The target is a glycerophosphodiester phosphodiesterase from Bacillales: MNKQQAGEAGNNKETAKRPLIIGHRGAAGEAPENTLASFQLAADQGCDMVELDIHLSADNKLVVCHDATLDRTTTQTGLIRSMNYEAISKADAGSKFAAAFSGERAPLLEEVYALLPKPIEINVEAKDSYNGALDEALDAFLQEPGRMERTIVSSFDHKLLARLKARMPELRIGLLYGAALIAPAAYAGLMGCEVFSLHPHYSSIDAEDTAEAAKANIAVYPYTVNEEQDFLALLDKQVDGIITDFPGRLKQLLDRS

The starting design is a 63-residue minibinder: MIQQEGDIFVVRFTSDRPLSRKEIIEAAERKLEDEGFDMIDDVRSVYAPGLRYVVLPRATRRR

A model of the two together, with the target as the first chain:
Amino acid sequence: MNKQQAGEAGNNKETAKRPLIIGHRGAAGEAPENTLASFQLAADQGCDMVELDIHLSADNKLVVCHDATLDRTTTQTGLIRSMNYEAISKADAGSKFAAAFSGERAPLLEEVYALLPKPIEINVEAKDSYNGALDEALDAFLQEPGRMERTIVSSFDHKLLARLKARMPELRIGLLYGAALIAPAAYAGLMGCEVFSLHPHYSSIDAEDTAEAAKANIAVYPYTVNEEQDFLALLDKQVDGIITDFPGRLKQLLDRS
Amino acid sequence: MIQQEGDIFVVRFTSDRPLSRKEIIEAAERKLEDEGFDMIDDVRSVYAPGLRYVVLPRATRRR
């Protein structure tokens, strides 16, 4: 595609590509975030990828949960890093969302990989290295055959990503950010390692940014997009994937288009 | 249907009525036994829209 078509592609469906459907914490608009139920629902709704968040327990298990504490999404309170997984696993992670989900738990990362069929890729967000302990646990986790190639690790901590990439040169990494960067693809070039994807807040990216990322072979996956008008605006910007709480809603829109 | 990832199994089944947690665990255990596995850990999570169950027990090959 020449640059004139890319620069003028706001309403041009002939040049629009079908973006990946990426379920934010699963299908978090319709099931409790970061639970097996949420991931299964996103898969049932036809997602291409799920996004999830990890923390490290006191006994160095990779626990799937957005917050460092259990307080917001479960019936228990406490800092995950200070609790053994046995205790974490007793917290109900579903009933605060709805009674029908009572008995859901904060999963182990390996349970999500077991649950989801291989074609579904997994975007793992790392937030804290825990002085390297998370890096070590994640390295060991990804060495199991079949896991590395289905995984993208994202973070707002780009220095964490550089360290993980140095440890695991085959790992695909994605840069999360909220700022409207002047030149996000050029910034990715400063990482000193290969960057697979940019994960901007959806209001922080324009069509020029996605075109420059495409020239650099960097995918663009904006977060967190839930409304039809915003889906349509991002399609016009030629993004490669959309991170949404409503993968079924996005699927229906794309199938009608 | 039973899928295996190490010692983690994914057991999927349907029911003609809502099942209790105990009933779900027993159903998963029977399906594992039918395939030659003994369940060695508790059932982790249950997803049940429309009486469809997905459970992830740990199990080992029967001796």
């Amino acid at each position: 595609m020449n640059k004139q078509q890319a620069g003028e592609a706001g309403n041009n469906k002939e040049t629009a590509k079908r973006p990946l459907i990426i379920g934010h914490r699963g299908a978090a608009g319709e099931a409790p975030e970061n639970t097996l139920a949420s991931f299964q629902l996103a898969a049932d709704q036809g997602c291409d990828m799920v996004e999830l968040d990890i923390h490290l327990s006191a006994d160095n298990k990779l626990v799937v949960c957005h917050d460092a504490t259990l307080d917001r999404t479960t019936t228990q309170t406490g800092l995950i890093r200070s609790m053994n997984y046995e205790a974490i696993s007793k917290a109900d992670a579903g009933s605060k969302f709805a009674a029908a989900f009572s008995g859901e738990r904060a999963p182990l990362l390996e349970e999500v990989y077991a649950l989801l069929p291989k074609p579904i890729e997994i975007n793992v967000e790392a937030k804290d290295s825990y002085n390297g302990a998370l890096d070590e646990a994640l390295d060991a986790f990804l060495q199991e055959p079949g896991r590395m190639e289905r995984t993208i690790v994202s973070s707002f901590d780009h220095k964490l990503l550089a360290r993980l990439k140095a440890r695991m040169p085959e790992l695909r990494i994605g840069l999360l950010y909220g700022a409207a960067l002047i030149a996000p693809a050029a910034y990715a070039g400063l990482m000193g390692c290969e960057v697979f994807s940019l994960h901007p807040h959806y209001s922080s990216i324009d069509a020029e940014d996605t075109a420059e990322a495409a020239k650099a072979n960097i995918a663009v996956y904006p977060y967190t997009v839930n409304e039809e008008q915003d889906f349509l605006a991002l399609l016009d910007k030629q993004v490669d994937g959309i991170i949404t709480d409503f993968p079924g809603r996005l699927k229906q829109l794309l199938d009608r288009s | 249907m039973i899928q295996q990832e190490g010692d983690i199994f994914v057991v999927r089944f349907t029911s003609d009525r809502p099942l209790s947690r105990k009933e779900i665990i027993e159903a998963a255990e029977r399906k594992l036994e039918d395939e030659g596995f003994d369940m060695i850990d508790d059932v982790r999570s249950v997803y049940a829209p429309g009486l469809r169950y997905v459970v992830l027990p740990r199990a080992t090959r029967r001796r």

The binder's strands face a largely helical site, where the target's nonpolar L36, L41, A114 and L115 lie among polar Q40, acidic D44, E104, E110 and E111, and basic R105. All structures and binding effects here are computed rather than measured, and may be mistaken. Each round mutates the running best, and only mutations that rank higher are carried forward.

## Round 1

Binder L56, on strand 5, rests against target L36, E111 and L115. What does shortening it with L56→V do?

The design ranks higher and becomes the running best. V56 keeps only the L36 contact, while binder R58 gains a salt bridge to target E111 and binder E5 loses one to target K118. The smaller side chain may let the sheet settle differently.

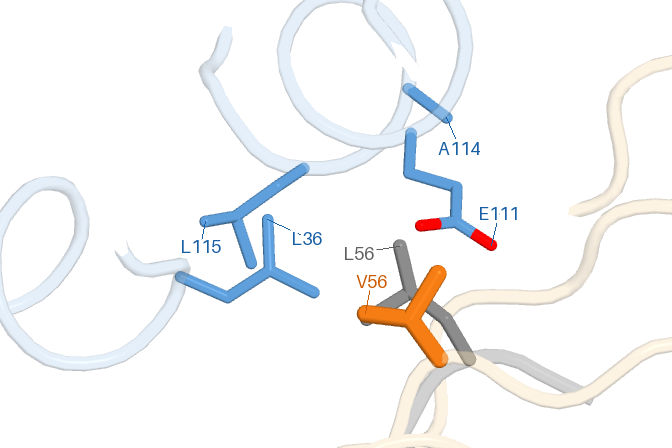
L56→V near target L36, E111, A114 and L115, with the old side chain gray, the new orange and the target blue. Only one of the repeated predictions is pictured each time, with dashes for its possible hydrogen bonds; a bond that most other predictions lack is treated as absent in the text.

## Round 2

On strand 1, binder E5 touches target A114. Does E5→D matter?

It is predicted to be neutral. The shorter aspartate keeps the charge but only grazes A114, suggesting that this contact contributes little.

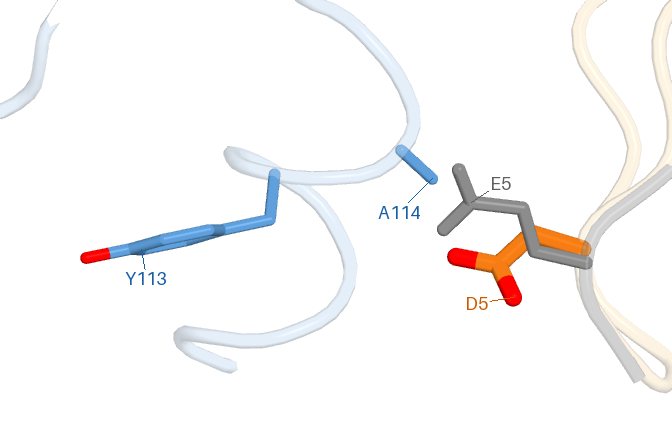
E5→D beside target Y113 and A114.

## Round 3

Binder S45, on strand 4, brushes target E104, and V54, on strand 5, meets target Q40. How do S45→H and V54→Y fare?

They rank far lower, and the binder cannot be placed reliably. The two rings may crowd the interface, though neither is tested alone.

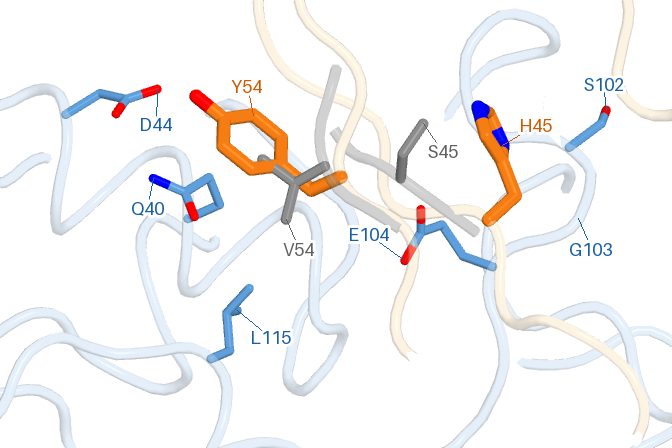
S45→H and V54→Y near target Q40, D44, E104 and L115.

## Round 4

Binder R44, on strand 4, currently only skims target L36, G103 and E104. What follows from R44→S?

The rank hardly moves. Serine lightly touches target L36 and R105, and in this pose the arginine apparently has little to lose.

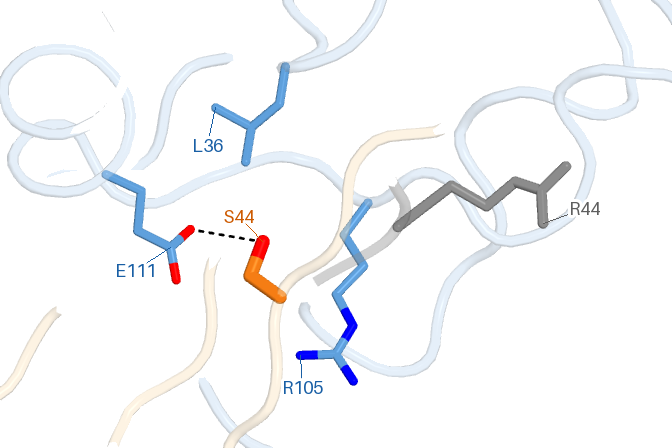
R44→S near target L36, R105 and E111, with the old binder laid onto the new pose.

## Round 5

Binder V56 sits against target L36. How does the similarly shaped V56→T compare?

It ranks lower. Threonine still touches L36, but replaces a methyl with a hydroxyl, which probably suits that nonpolar neighbor less well.

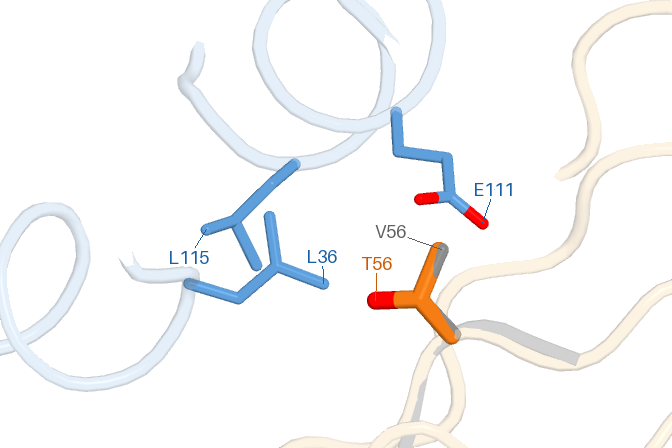
V56→T among target L36, E111 and L115.

## Round 6

Neither I40, in a binder loop, nor P49, on strand 4, consistently touches the target. What comes of I40→D with P49→K?

The pair ranks far higher and is kept. K49 just reaches target D44, which binder Y47 now also contacts. Removing proline may regularize the strand, and lysine complements the acid, but either mutation could be responsible.

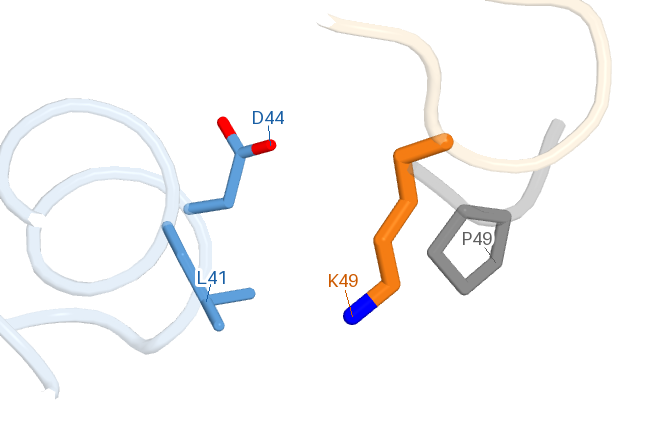
P49→K near target L41 and D44.

## Round 7

Binder loop residue D42 forms a salt bridge with target R105. Binder Y47 lies across target A37, Q40, L41 and D44, hydrogen bonding to the last. What about D42→Y with Y47→Q?

Together they are predicted to be strongly deleterious, leaving no dependable binding pose. Losing both a charge pair and a broad aromatic contact is a plausible cause.

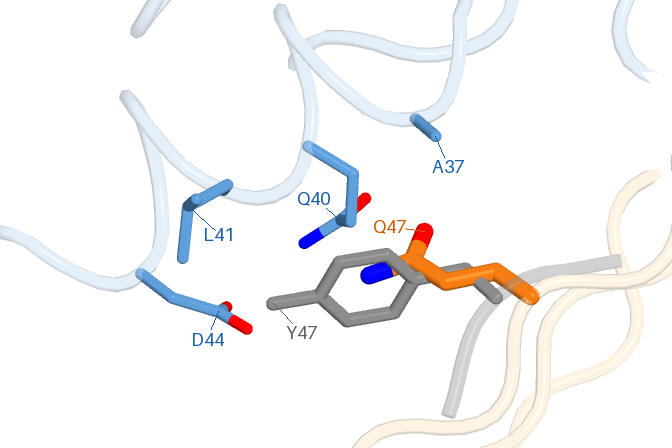
Y47→Q near target A37, Q40, L41 and D44, with the variant laid onto the earlier pose.

## Round 8

Binder helix residue R21 hydrogen bonds to the backbone of target S102. Binder R44 now hydrogen bonds to target Y85 and pairs with E111, while touching the like-charged R105. Where do R21→T and R44→N land?

They rank far lower. T21 loses contact, N44 trades the E111 salt bridge for a hydrogen bond and misses Y85, and binder V46 loses a backbone bond to target E104. Arginine 44 may matter more here than in round 4, though position 21 could share the blame.

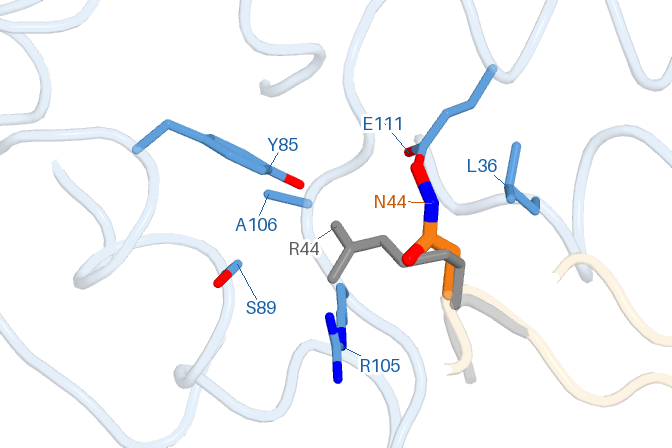
R44→N near target Y85, R105 and E111.

## Round 9

Binder E5 touches target A114 and pairs with target R147, while the binder's E29 (helix) and P57 (strand 5) make no lasting contact. What happens with E5→D, E29→R and P57→V?

The design ranks higher, and all three carry forward. D5 keeps A114 but loses R147, and binder I8 gains contact with A114. R29 and V57 stay off the target, so the contacts do not clearly explain the gain.

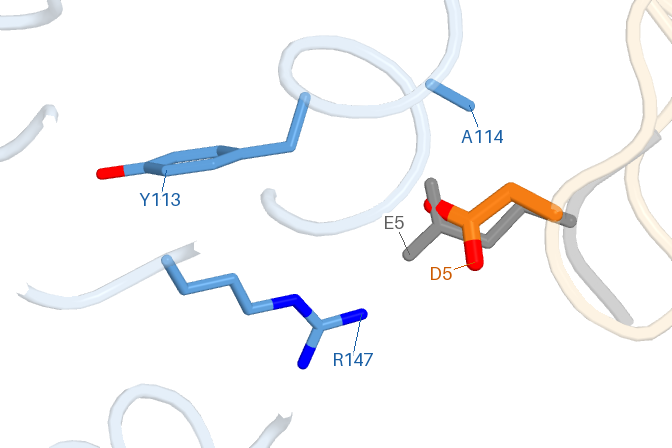
E5→D near target Y113, A114 and R147.

## Round 10

Binder R12, on strand 2, hydrogen bonds to target Q40 and the L115 backbone. Binder D42 and R44 pair with target R105 and E111. What is the effect of R12→I, D42→W and R44→E?

The design ranks far lower, with no trustworthy placement. Isoleucine cannot make arginine's hydrogen bonds, tryptophan lacks a charge, and glutamate may repel E111, so each could contribute.

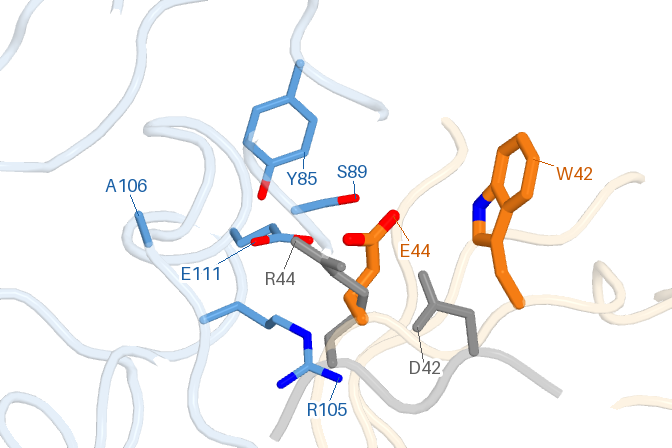
R44→E and D42→W near target Y85, R105 and E111.

## Round 11

Binder S45 now touches target L36 and hydrogen bonds to target E104. How does S45→Y do?

It is predicted to be strongly deleterious. Tyrosine contacts target L36, A37, Q40, E104 and L115, but the hydrogen bond disappears, and binder D5, V10 and Y47 lose packing. Although D5 gains a salt bridge to target R147, the ring probably wedges the surfaces apart.

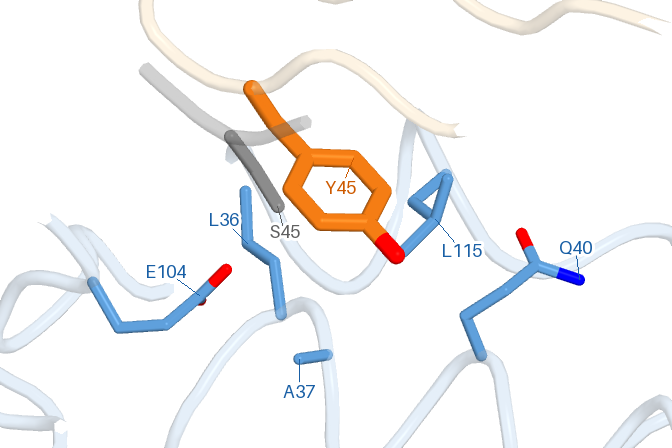
S45→Y among target L36, A37, Q40, E104 and L115.

## Round 12

Binder D5 touches target A114, and R52, on strand 5, forms a salt bridge with target D44. Do D5→N and R52→K shift the rank?

It stays about level. Both contacts survive, suggesting that lysine can supply the charge at 52.

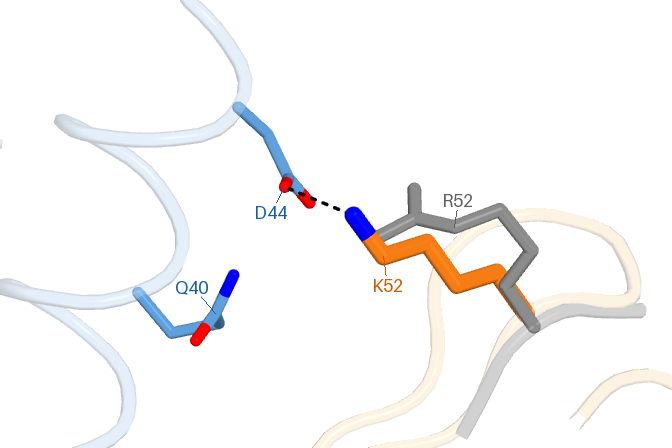
R52→K near target Q40 and D44.

## Round 13

Binder Q3, on strand 1, grazes target A114 and L115. What does Q3→T bring?

The prediction is neutral. Threonine only brushes A114, so this position seems peripheral.

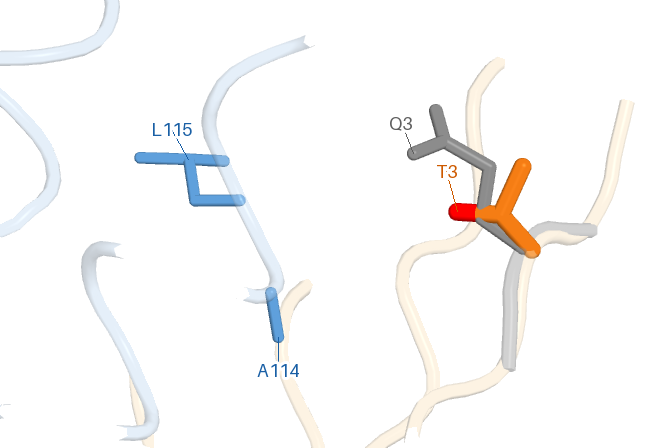
Q3→T beside target A114 and L115.

## Round 14

Binder K49 now leans on target D44, while the binder's K31 (helix) and F37 (strand 3) lack stable target contacts. How do K31→L, F37→Y and K49→M compare?

They rank about the same. L31 and Y37 remain off the interface, and methionine still meets D44, hinting that charge at 49 is dispensable.

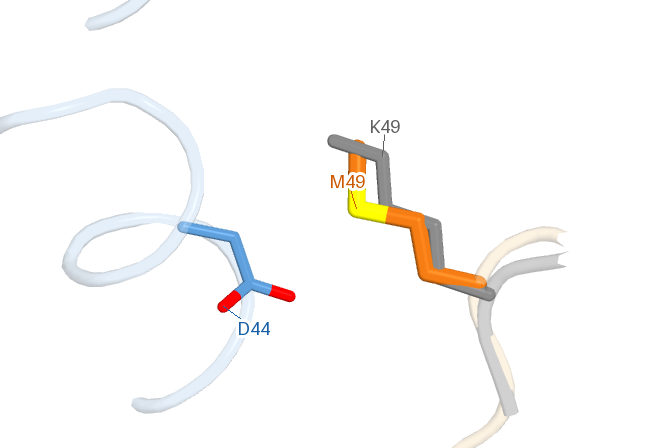
K49→M beside target D44.

## Round 15

With binder K49 still against target D44, what does K49→R do?

It is predicted to be neutral, although arginine adds a salt bridge to D44 and touches target L41. The cost of shedding water may offset these contacts.

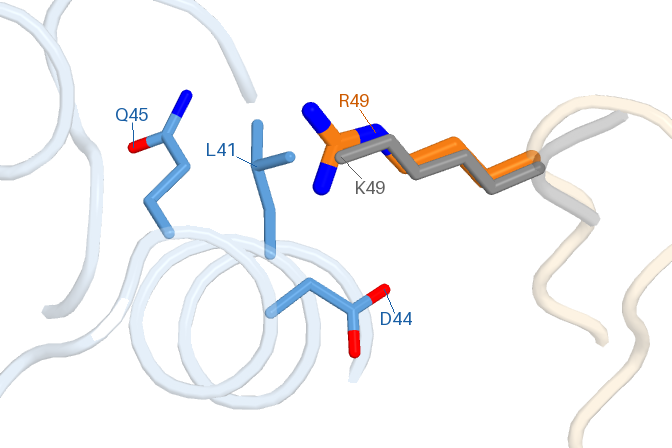
K49→R near target L41, D44 and Q45.

## Round 16

Binder D5 touches target A114, R21 skims target S102 and G103, and loop residue V43 has a backbone hydrogen bond with target R105. What results from D5→V, R21→N and V43→Y?

The trio ranks lower. V5 and Y43 preserve their contacts, but N21 makes none, and binder D42 loses its salt bridge to R105. Tyrosine may disturb the loop, though its effect is not isolated.

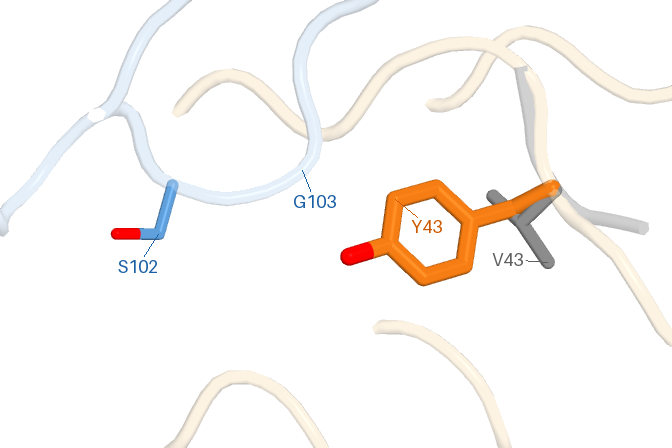
V43→Y near target S102 and G103.

## Round 17

Binder I8, on strand 2, lies against target E110, E111 and A114, while binder R44 and R52 pair with target E111 and D44. Where do I8→H, R44→Y and R52→H rank?

They come out far lower, and the pose becomes uncertain. Removing two positive partners of the target's acids probably hurts, as may losing isoleucine's packing.

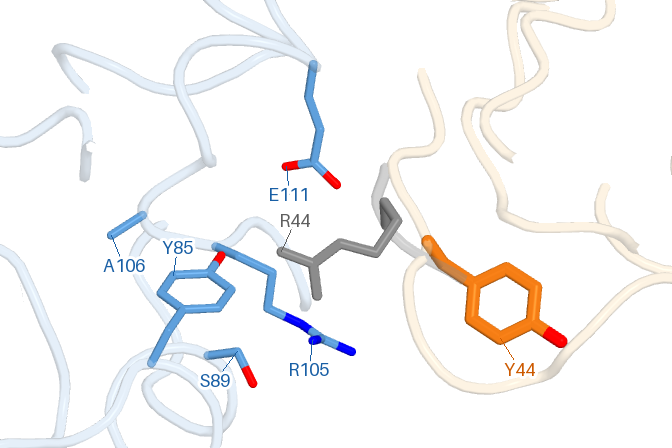
R44→Y near target Y85, R105 and E111, with the variant laid onto the earlier pose.

## Round 18

Binder D42 and R52 pair with target R105 and D44, and binder S45 meets target L36 and E104. What do D42→N, S45→G and R52→K do together?

They are predicted to be deleterious. N42 makes only a hydrogen bond to R105, while G45 and K52 lose contact. Binder Y47 picks up L36 and E104, but binder D5, V10 and R44 lose packing. Since round 12 tolerates K52, the other two mutations are likelier causes.

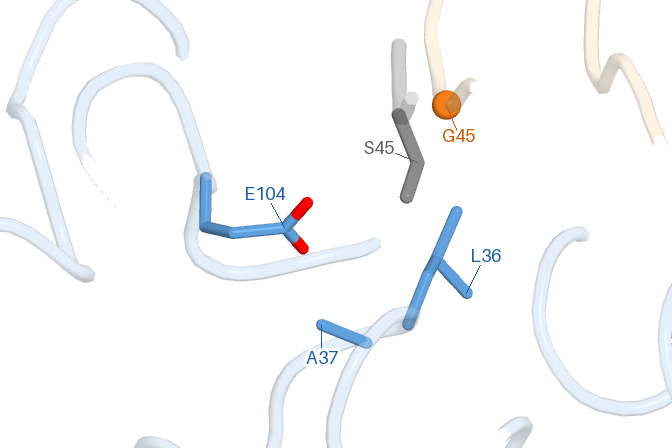
S45→G near target L36, A37 and E104.

## What the predictions favor

The overall best comes from round 9 and ranks far higher than the start, carrying E5→D, E29→R, I40→D, P49→K, L56→V and P57→V: MIQQDGDIFVVRFTSDRPLSRKEIIEAARRKLEDEGFDMDDDVRSVYAKGLRYVVVVRATRRR

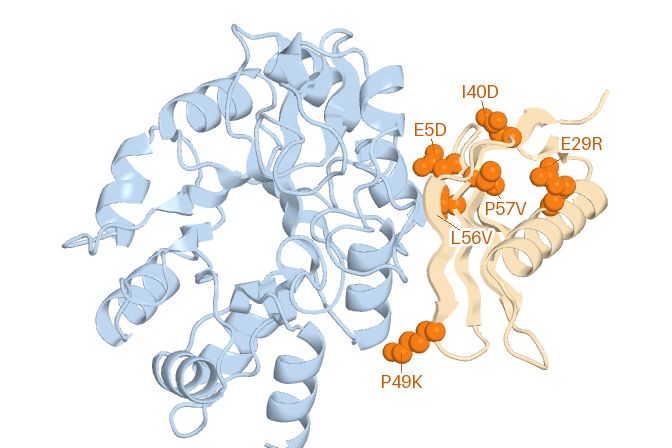
The final complex, with the target pale blue, the binder pale orange and mutated side chains as orange spheres.

The predictions favor a sheet with compact side chains facing target L36: serine at 45, and valine rather than leucine or threonine at 56. Binder I8, V10 and V54 add nonpolar packing, aromatic Y47 spans target A37, Q40, L41 and D44, and binder R12 hydrogen bonds to target Q40 and L115.

They also favor complementary charges, with an acid at binder 42 for target R105, arginine at 44 for target E111 and Y85, and a positive residue at 52 for target D44, though this evidence comes mostly from combined mutations. Binder positions 3, 5 and 49 appear more tolerant. The changes to avoid are bulk at 45, a hydroxyl at 56, loss of these charge pairs or the Y47 ring, and possibly proline within the strands.